Q: What surface does the starting nanobody cover on its target, an annexin from Prochlorococcus, or possibly one domain of it?

Target sequence: MKEMHNENNIMTSSAKKYNHYQNSSNKYSEFDKRKLRGKMNNLFNGSAEDKLKALNLAEELADKSTLPILRRGLKDMDPEIVELSASLIGKFK

Starting nanobody: EVQLVESGGGLVQAGGSLGLSCSASGLTISAYVMGWYRQAPGKQREFVARIGLLGSTDYADTVKGRFTISRDNAKNTVYLQMNSLKPEDTAVYYCSSGYADRPHYWGQGTLVTVSS

Predicted complex (target, then binder):
């Protein structure tokens, strides 16, 4: 069964003057990114639920510095973790 | 057993407001991207809103500025506040939980009818 997702209107207004200065790349400081990556690594030592939380955080952070964590997920014994990790890596093409 | 239970649907006049809730059991929502989807009669289910673990939100263009998704991890509950409702918002609304942009679990849905 294939999921049909309506992606045609998820394009948010990227031209809004108020948001140019405060876009996603400035949402997290380098200190915050480092702290979040540390949390993600610790979560990967835990349960399957912990690993999923780490992967969801990595997606939300949307930063190439999470690639090492995603590559760690590719080596997981749980097929769901592997598949999700691969999907997230693909988004950095 | 994972269950997502929506509530708050009903009949509302155009221009009105309605708040939906989604209570989760069998999973801890703090580990998931939570979302709302809707399906109008004769149409495909469409994305409405989602909220990430860090509180970032994303909305369909058709609801942006009118709908607000929020989460309360302590209550294991997700909310959708719908303002300035239009007849076109009439649909069954589904709560979802998933990973990134991939819904995995679904609720049964709650009907919202907006009359003119």
């Amino acid at each position: 069964m294939k999921e049909m997702h309506n992606e045609n209107n998820i394009m948010t207004s990227s031209a809004k003057k108020y948001n140019h200065y405060q876009n996603s790349s400035n949402k997290y400081s380098e200190f915050d990114k480092r702290k979040l990556r540390g949390k993600m690594n610790n979560l990967f030592n835990g349960s399957a639920e912990d690993k999923l939380k780490a992967l969801n955080l990595a997606e939300e952070l949307a930063d190439k510095s999470t690639l090492p964590i995603l590559r760690r997920g590719l080596k997981d014994m749980d097929p769901e973790i592997v598949e999700l990790s691969a999907s997230l890596i693909g988004k950095f093409k | 057993e994972v269950q997502l239970v929506e509530s708050g649907g009903g009949l509302v006049q155009a221009g009105g407001s309605l708040g939906l809730s989604c209570s989760a059991s069998g999973l801890t929502i703090s580990a998931y991207v939570m979302g709302w989807y809707r399906q109008a009669p004769g149409k495909q289910r469409e994305f409405v809103a989602r909220i990430g673990l860090l509180g970032s939100t994303d909305y369909a263009d058709t609801v942006k500025g009118r709908f607000t998704i929020s989460r309360d991890n302590a209550k294991n509950t997700v909310y959708l506040q719908m303002n300035s409702l239009k007849p076109e918002d009439t649909a069954v609304y589904y709560c979802s939980s998933g990973y990134a942009d991939r819904p995995h679990y679904w609720g049964q849905g709650t009907l919202v009818t907006v009359s003119s």

A: A mostly helical face, where the target's Leu52, Leu57 and Leu84 lie among polar residues such as Asn56, Glu60 and Lys91. Numbering is sequential along each chain, not by an antibody scheme. Every structure and outcome here is computed, not measured.

Q: Substitutions are always in the nanobody, and the partners I name are the target's. What about Ser30Asp/Asp101Phe? Ser30 in CDR1 grazes Lys53, and Asp101 in CDR3 forms a salt bridge with Lys91.

A: The pair is predicted to be harmless but no gain, so the start remains the running best. The pose shifts, Asp30 has no steady partner, and Phe101 rests on the target's Ser87 and Leu88, perhaps offsetting the lost salt bridge.

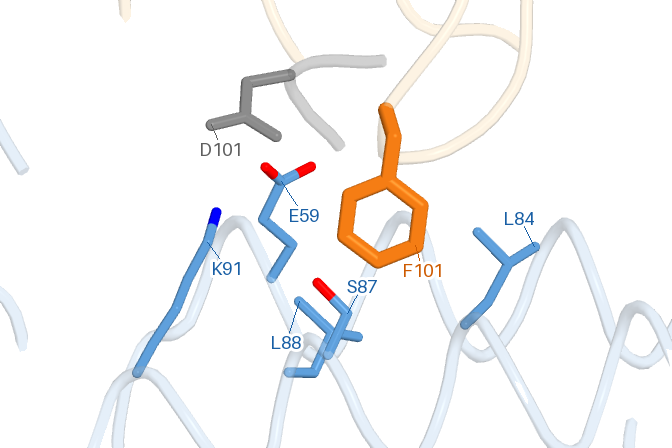
Asp101Phe near Ser87, Leu88 and Lys91, with the old side chain gray, the new one orange and target residues blue. Dashes in these pictures mark polar contacts in a single prediction; only those that persist from model to model count as bonds in the text.

Q: And Leu54His/Gly98Ser/Pro103Arg? Leu54 in CDR2 lies against Tyr28, Leu36, Leu57 and Glu60. In CDR3, Gly98 brushes Asn56 and Pro103 has no regular contact.

A: This variant ranks far lower and cannot be placed with confidence. Polar histidine may suit that largely hydrophobic patch poorly, though any of the three could be responsible.

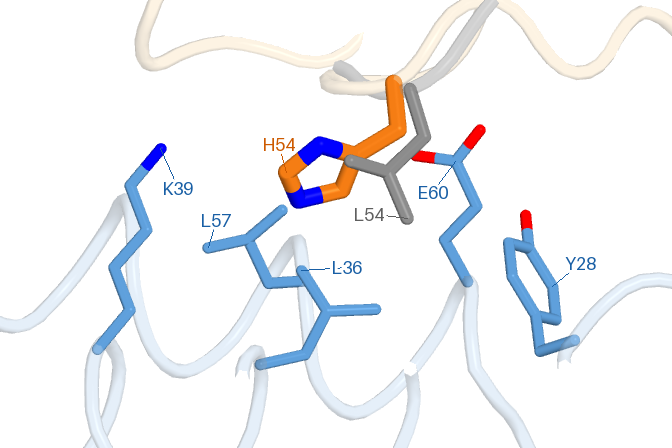
Leu54His overlaid on the earlier pose, near target Tyr28, Leu36 and Leu57.

Q: Leu53 in CDR2 touches Lys53, Asn56 and Leu57, with a backbone hydrogen bond to Glu60. Tyr99 in CDR3 touches Leu52 and Leu84 and hydrogen-bonds to Glu80. What does Leu53Phe/Tyr99Leu do?

A: It is expected to reduce affinity greatly, and no reliable pose emerges. Both residues stay hydrophobic, so shape may be the difficulty.

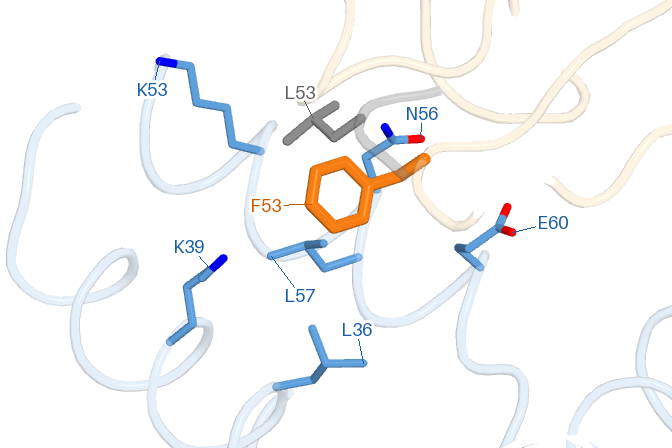
Leu53Phe near target Lys53, Asn56 and Leu57.

Q: How does Ser30Thr/Leu54Val/Tyr59Trp fare? Ser30 skims Lys53, Leu54 covers the hydrophobic patch, and Tyr59 in CDR2 has no steady partner.

A: It ranks about level and is not kept. In a shifted pose, Val54 retains only target Glu60, Thr30 makes no lasting contact and Trp59 grazes target Asn23. The binder's Ala31 loses its backbone bond to Asn56. The contacts don't explain why these losses cost so little.

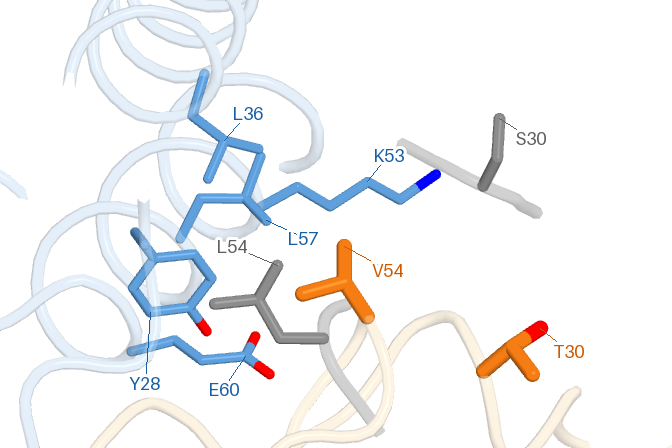
Leu54Val and Ser30Thr with target Tyr28, Lys53, Leu57 and Glu60.

Q: What about Ser30Asp/Val33Thr/Tyr99Phe? Ser30 brushes Lys53, Val33 in CDR1 leans on Asn56, and Tyr99 bonds to Glu80 beside Leu52 and Leu84.

A: The modelled interface improves, making this the running best. Thr33 hydrogen-bonds to target Asn56, Phe99 settles against Leu52, Lys53 and Asn56, and Asp30 has no steady partner. As the pose shifts, the binder's His104 picks up a bond to Glu80. Threonine adds a hydroxyl to a valine-like shape, which plausibly suits asparagine, but its share is not isolated.

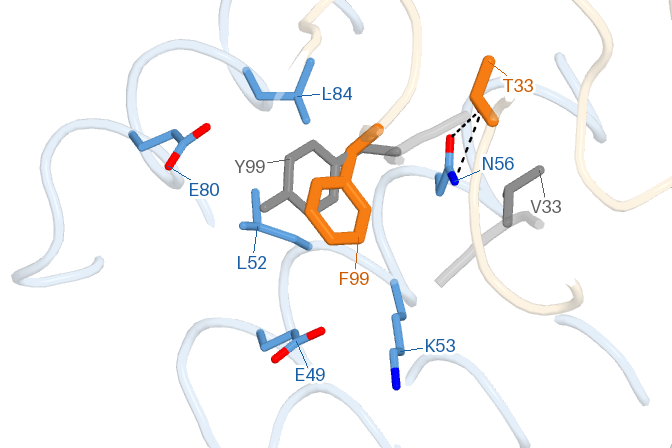
Tyr99Phe and Val33Thr near target Leu52, Asn56 and Glu80.

Q: And Leu53Lys/Leu54His? Both leucines touch Leu57, with Leu53 also on Asn56 and Leu54 on Tyr28 and Glu60.

A: The pair is predicted to be very harmful, leaving the pose uncertain. Putting two polar side chains over the target's Leu57 probably sacrifices hydrophobic packing.

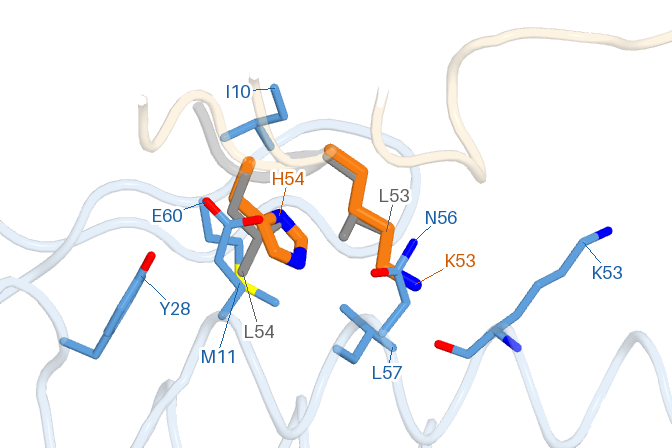
Leu53Lys and Leu54His overlaid on the earlier pose, around target Leu57 and Glu60.

Q: Thr33 bonds to Asn56, Gly98 grazes it, and Leu54 meets Tyr28, Leu57 and Glu60. What follows from Thr33Asp/Leu54Glu/Gly98Leu?

A: The modelled interface deteriorates sharply, with no dependable pose. The added acids may be repelled by the target's Glu59 and Glu60, and leucine may not fit where glycine sat.

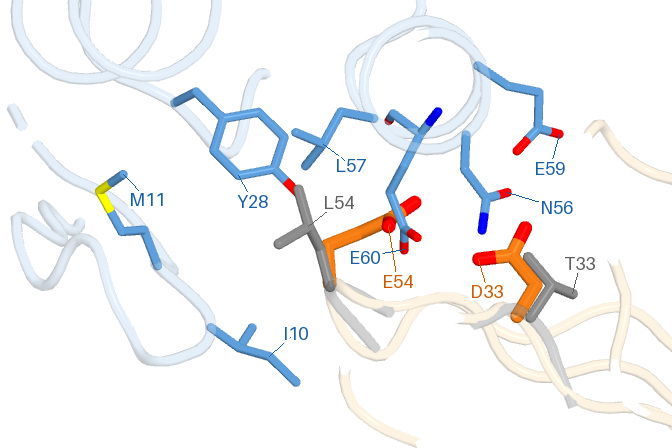
Leu54Glu and Thr33Asp overlaid on the earlier pose, near target Asn56, Glu59 and Glu60.

Q: What of Leu54Phe/Ser56Asp/Arg102Tyr? Leu54 sits as before, Ser56 in CDR2 hydrogen-bonds to Glu60, and Arg102 in CDR3 touches Leu84 and pairs with Glu83.

A: It ranks much lower, without a trustworthy placement. Aspartate would face the like charge of target Glu60, and tyrosine cannot form the salt bridge. Either could matter, as could the bulkier Phe54.

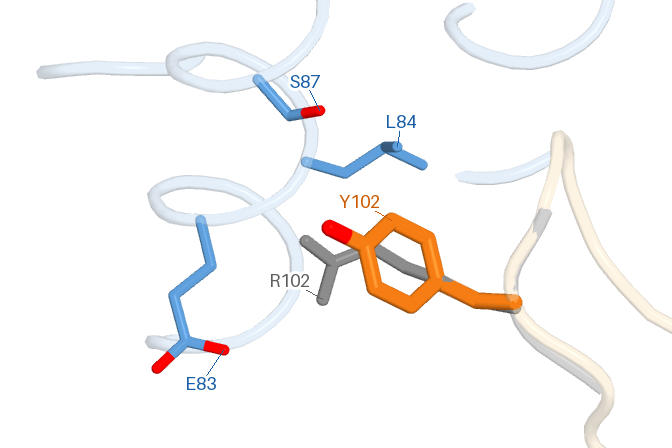
Arg102Tyr overlaid on the earlier pose, beside target Glu83, Leu84 and Ser87.

Q: And Tyr32Phe/Leu54Met/Phe99Met? Tyr32 in CDR1 bonds to Glu49 and touches Lys53, Leu54 lies on Tyr28 and Leu57, and Phe99 meets Leu52, Lys53 and Asn56.

A: These are expected to reduce affinity severely, and the pose is unresolved. Phenylalanine lacks the hydroxyl for target Glu49, while flexible methionines may pack less firmly.

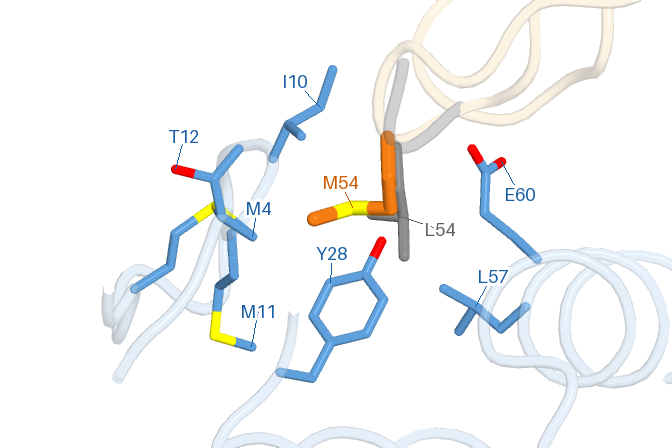
Leu54Met overlaid on the earlier pose, near target Tyr28, Leu57 and Glu60.

Q: Thr33Val/Phe99Gly removes the hydroxyl bonded to Asn56 and the ring against Leu52, Lys53 and Asn56. What happens?

A: The rank is about the same, and the running best stands. Val33 only brushes target Glu60, and Gly99 skims Asn56 and Glu59. The binder shifts, losing backbone bonds to Glu60 and Asn56, while its Ala100 gains contact with His20 and a backbone bond to Glu59. That rearrangement may compensate, so the ring is not indispensable here.

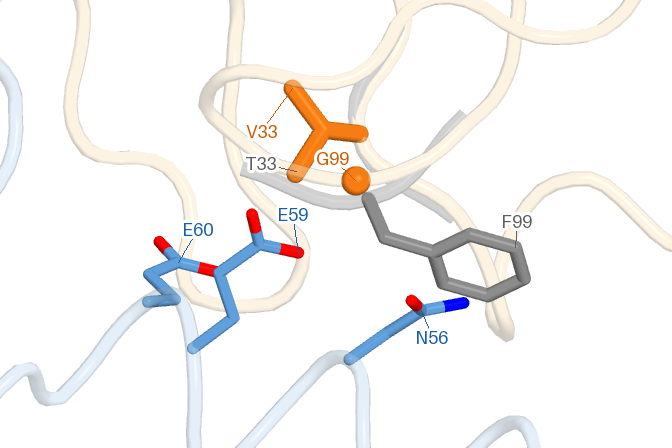
Phe99Gly and Thr33Val near target Asn56, Glu59 and Glu60, with the old binder overlaid on the new pose.

Q: How about Gly52Arg/His104Leu? Gly52 in CDR2 hardly reaches Glu60, and His104 in CDR3 bonds to Glu80.

A: This ranks far higher and becomes the running best. Arg52 lies along the target's His20, Glu59 and Glu60, forming a salt bridge with Glu59, while Leu104 just grazes Leu52. The shifted pose pairs the binder's Asp30 with Lys53 and brings Ala31 and Tyr32 against Glu49, though Arg102 loses packing. A positive charge plausibly suits those adjacent glutamates, but the pair shares the credit.

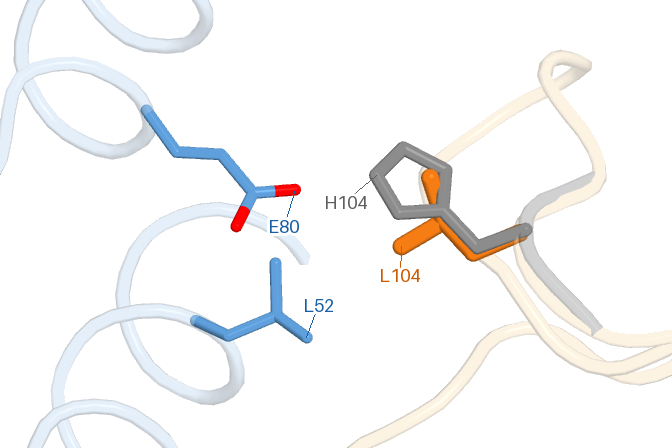
His104Leu near target Leu52 and Glu80, with the old binder overlaid on the new pose.

Q: What about Arg52Gly/Phe99Tyr/Asp101Ser? Arg52 pairs with Glu59, Phe99 now touches Leu52, Leu55, Asn56, Leu84 and Leu88, and Asp101 has no steady partner.

A: The modelled interface deteriorates greatly. Gly52 scarcely reaches the target. Tyr99 bonds to Glu80 but leaves Leu55 and Leu88, and Ser101 bonds to Glu59 and Lys91. The pose moves, and the binder's Ala31 and Tyr32 lose Glu49. The new hydrogen bonds apparently cannot repay these losses.

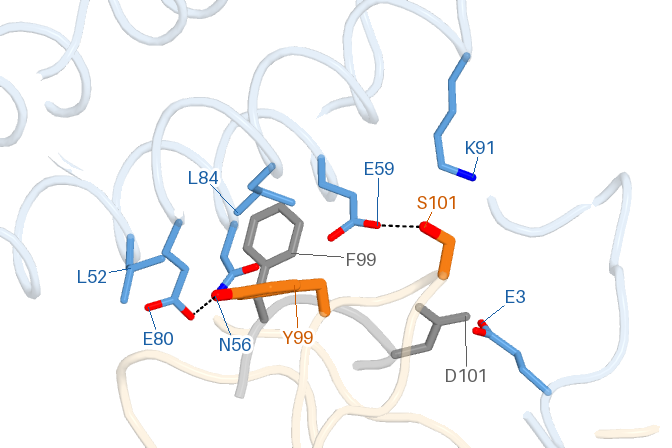
Phe99Tyr and Asp101Ser with target Glu59, Glu80, Leu84 and Lys91.

Q: And Thr33Arg/Thr57Pro/Phe99Val? Thr33 bonds to Asn56, Thr57 in CDR2 has no regular contact, and Phe99 sits among the leucines.

A: The combination is predicted to be strongly harmful. Arg33 merely brushes target Asn56, Val99 misses Leu55 and Leu88, and Pro57 finds no partner. The binder shifts, and its Gly55 and Ser56 lose their bonds to Glu60, possibly because proline constrains the loop.

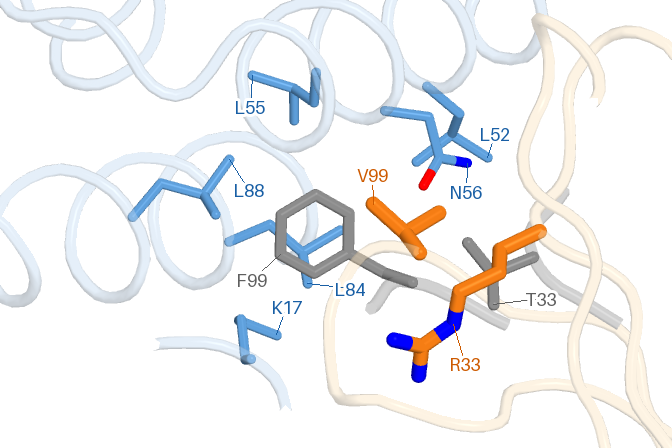
Phe99Val and Thr33Arg near target Leu55, Asn56 and Leu88.

Q: Asp30 forms a salt bridge with Lys53, and Arg52 one with Glu59. What does Asp30Ser/Arg52Gly do?

A: It ranks lower. Ser30 and Gly52 only skim the target's Lys53 and Glu60, respectively. With no shift in pose, the lost charge pairs and arginine packing are the likely cause, though their shares cannot be separated.

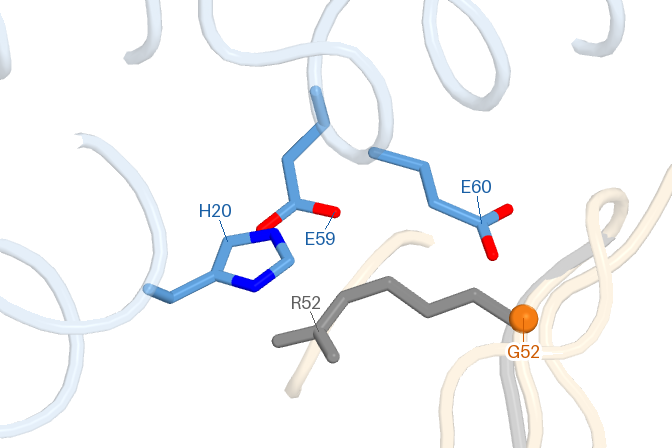
Arg52Gly beside target His20, Glu59 and Glu60.

Q: What about Gly98Trp/Ala100Ser? Both old CDR3 residues make backbone bonds to Asn56, and Ala100 touches Glu59.

A: The pair is expected to reduce affinity. Ser100 keeps its backbone bond and adds bonds to target Glu59 and Lys91. However, the pose shifts, and the binder's Trp98 and Thr33 make no bond to Asn56. The large ring may prevent a close approach.

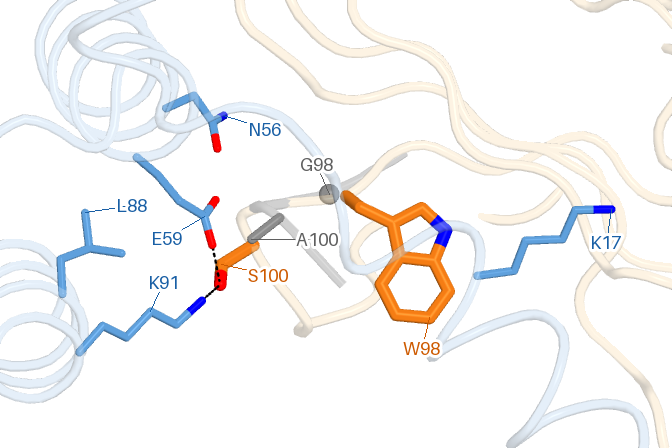
Ala100Ser and Gly98Trp near target Asn56, Glu59 and Lys91.

Q: And Leu53Tyr/Leu54Pro? Both leucines make backbone bonds to Glu60 and together cover Tyr28, Leu36, Lys53, Asn56 and Leu57.

A: This variant ranks far lower. Tyr53 keeps its packing, but Pro54 touches only target Leu57, and both backbone bonds vanish. The binder shifts, and its Tyr32 loses Glu49. Proline has no backbone NH to donate, which probably contributes.

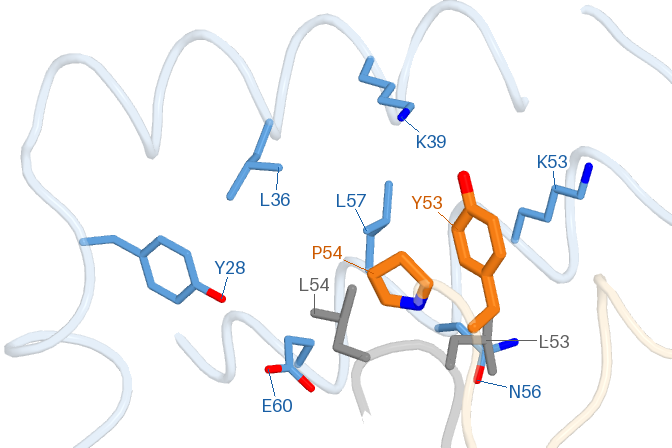
Leu53Tyr and Leu54Pro near target Tyr28, Leu57 and Glu60.

Q: Neither Thr57 nor Asp101 holds a steady contact. How does Thr57Tyr/Asp101Phe fare?

A: It is predicted to be helpful and becomes the running best. Tyr57 lies on the target's Met4 and His5, bonding to the His5 backbone. Phe101 meets Leu84, Ser87, Leu88 and Lys91, with a backbone bond to Glu59. Added surface probably outweighs the salt bridge that the binder's Arg52 loses as the pose shifts. Phe101 brought no gain in an earlier combination, so context may matter.

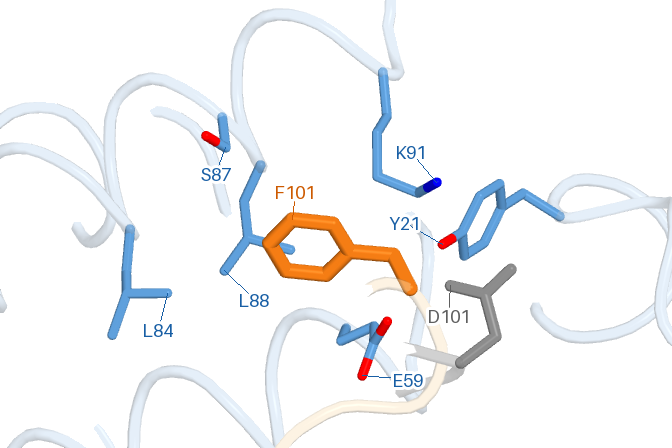
Asp101Phe near target Leu84, Leu88 and Lys91, with the old binder overlaid on the new pose.

Q: What about Arg52Lys/Leu53Gln/Asp58Tyr? Arg52 now rests on Glu60, Leu53 on Lys53, Asn56 and Leu57, and Asp58 in CDR2 has no steady partner.

A: The modelled interface deteriorates badly. Lys52 pairs with target Glu59, Gln53 bonds to Asn56 but leaves Lys53, and Tyr58 touches Glu7. In the shifted pose, the binder's Thr28 loses Glu49 and Asp30 loses Lys53. Loosening CDR1 may cost more than CDR2 gains.

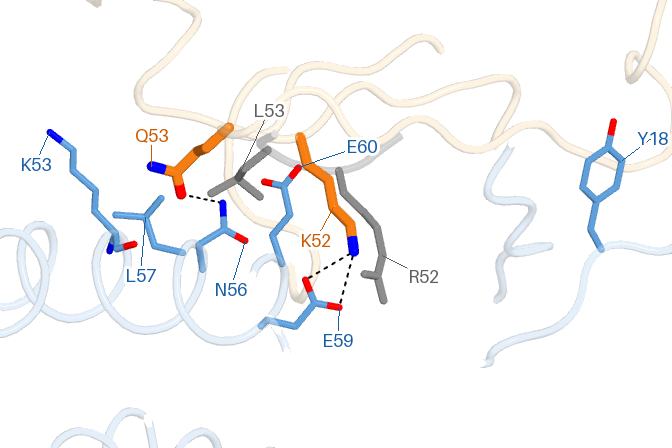
Leu53Gln and Arg52Lys near target Lys53, Asn56 and Glu59.

Q: And Asp58Ser/Gly98Tyr? Asp58 lacks a regular contact, while the Gly98 backbone bonds to Asn56.

A: They are expected to reduce affinity substantially. Ser58 finds no partner, and Tyr98 just grazes target Asn56. The pose moves, and the binder's Thr33 and Phe99 lose Asn56, although Ala100 gains a bond to it. As with tryptophan, crowding at position 98 seems likely.

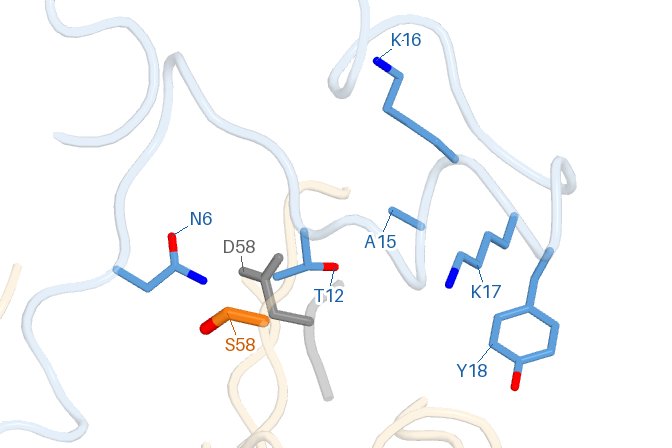
Asp58Ser near target Asn6, Lys16 and Lys17.

Q: Which design is best overall?

A: The one carrying Ser30Asp/Val33Thr/Gly52Arg/Thr57Tyr/Tyr99Phe/Asp101Phe/His104Leu. It ranks far higher than the start, with a confidently predicted interface.

Final nanobody: EVQLVESGGGLVQAGGSLGLSCSASGLTIDAYTMGWYRQAPGKQREFVARIRLLGSYDYADTVKGRFTISRDNAKNTVYLQMNSLKPEDTAVYYCSSGFAFRPLYWGQGTLVTVSS

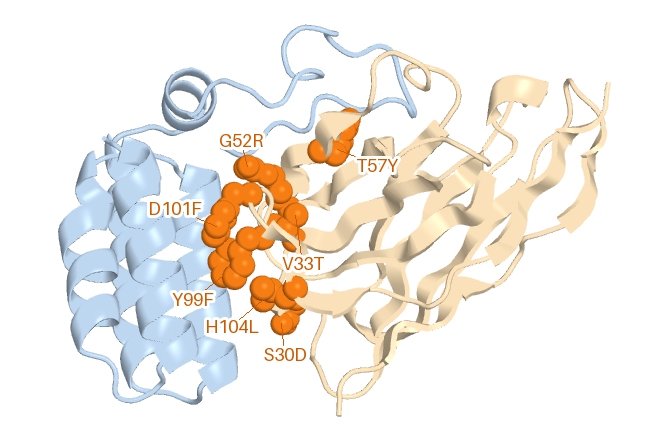
The whole final complex, target pale blue and binder pale orange, with side chains that differ from the start as orange spheres.

Q: What does this target want from a binder?

A: The predictions favor hydrogen bonds to the target's Asn56, from Thr33 and the backbones of Ala31 and Gly98, and to its Glu60, from Ser56 and the backbones of Leu53 and Leu54. Those leucines also cover the target's Leu57 patch, although a variant with Val54 holds level. Aromatic Phe99 and Phe101 suit the leucines around target Leu84, and Tyr57 reaches Met4 and His5.

Around these, they favor complementary polar groups: the binder's Asp30 at Lys53, Thr28 and Tyr32 at Glu49, Arg52 near Glu59 and Glu60, and Arg102 at Glu83.

Since substitutions came in groups, the cautions are inferences. The predictions disfavor replacing the binder's Leu53 or Gly98, putting polar residues or proline at position 54, adding acids near the target's Glu60, and gaining peripheral contacts at the expense of bonds to its Asn56 and Glu49.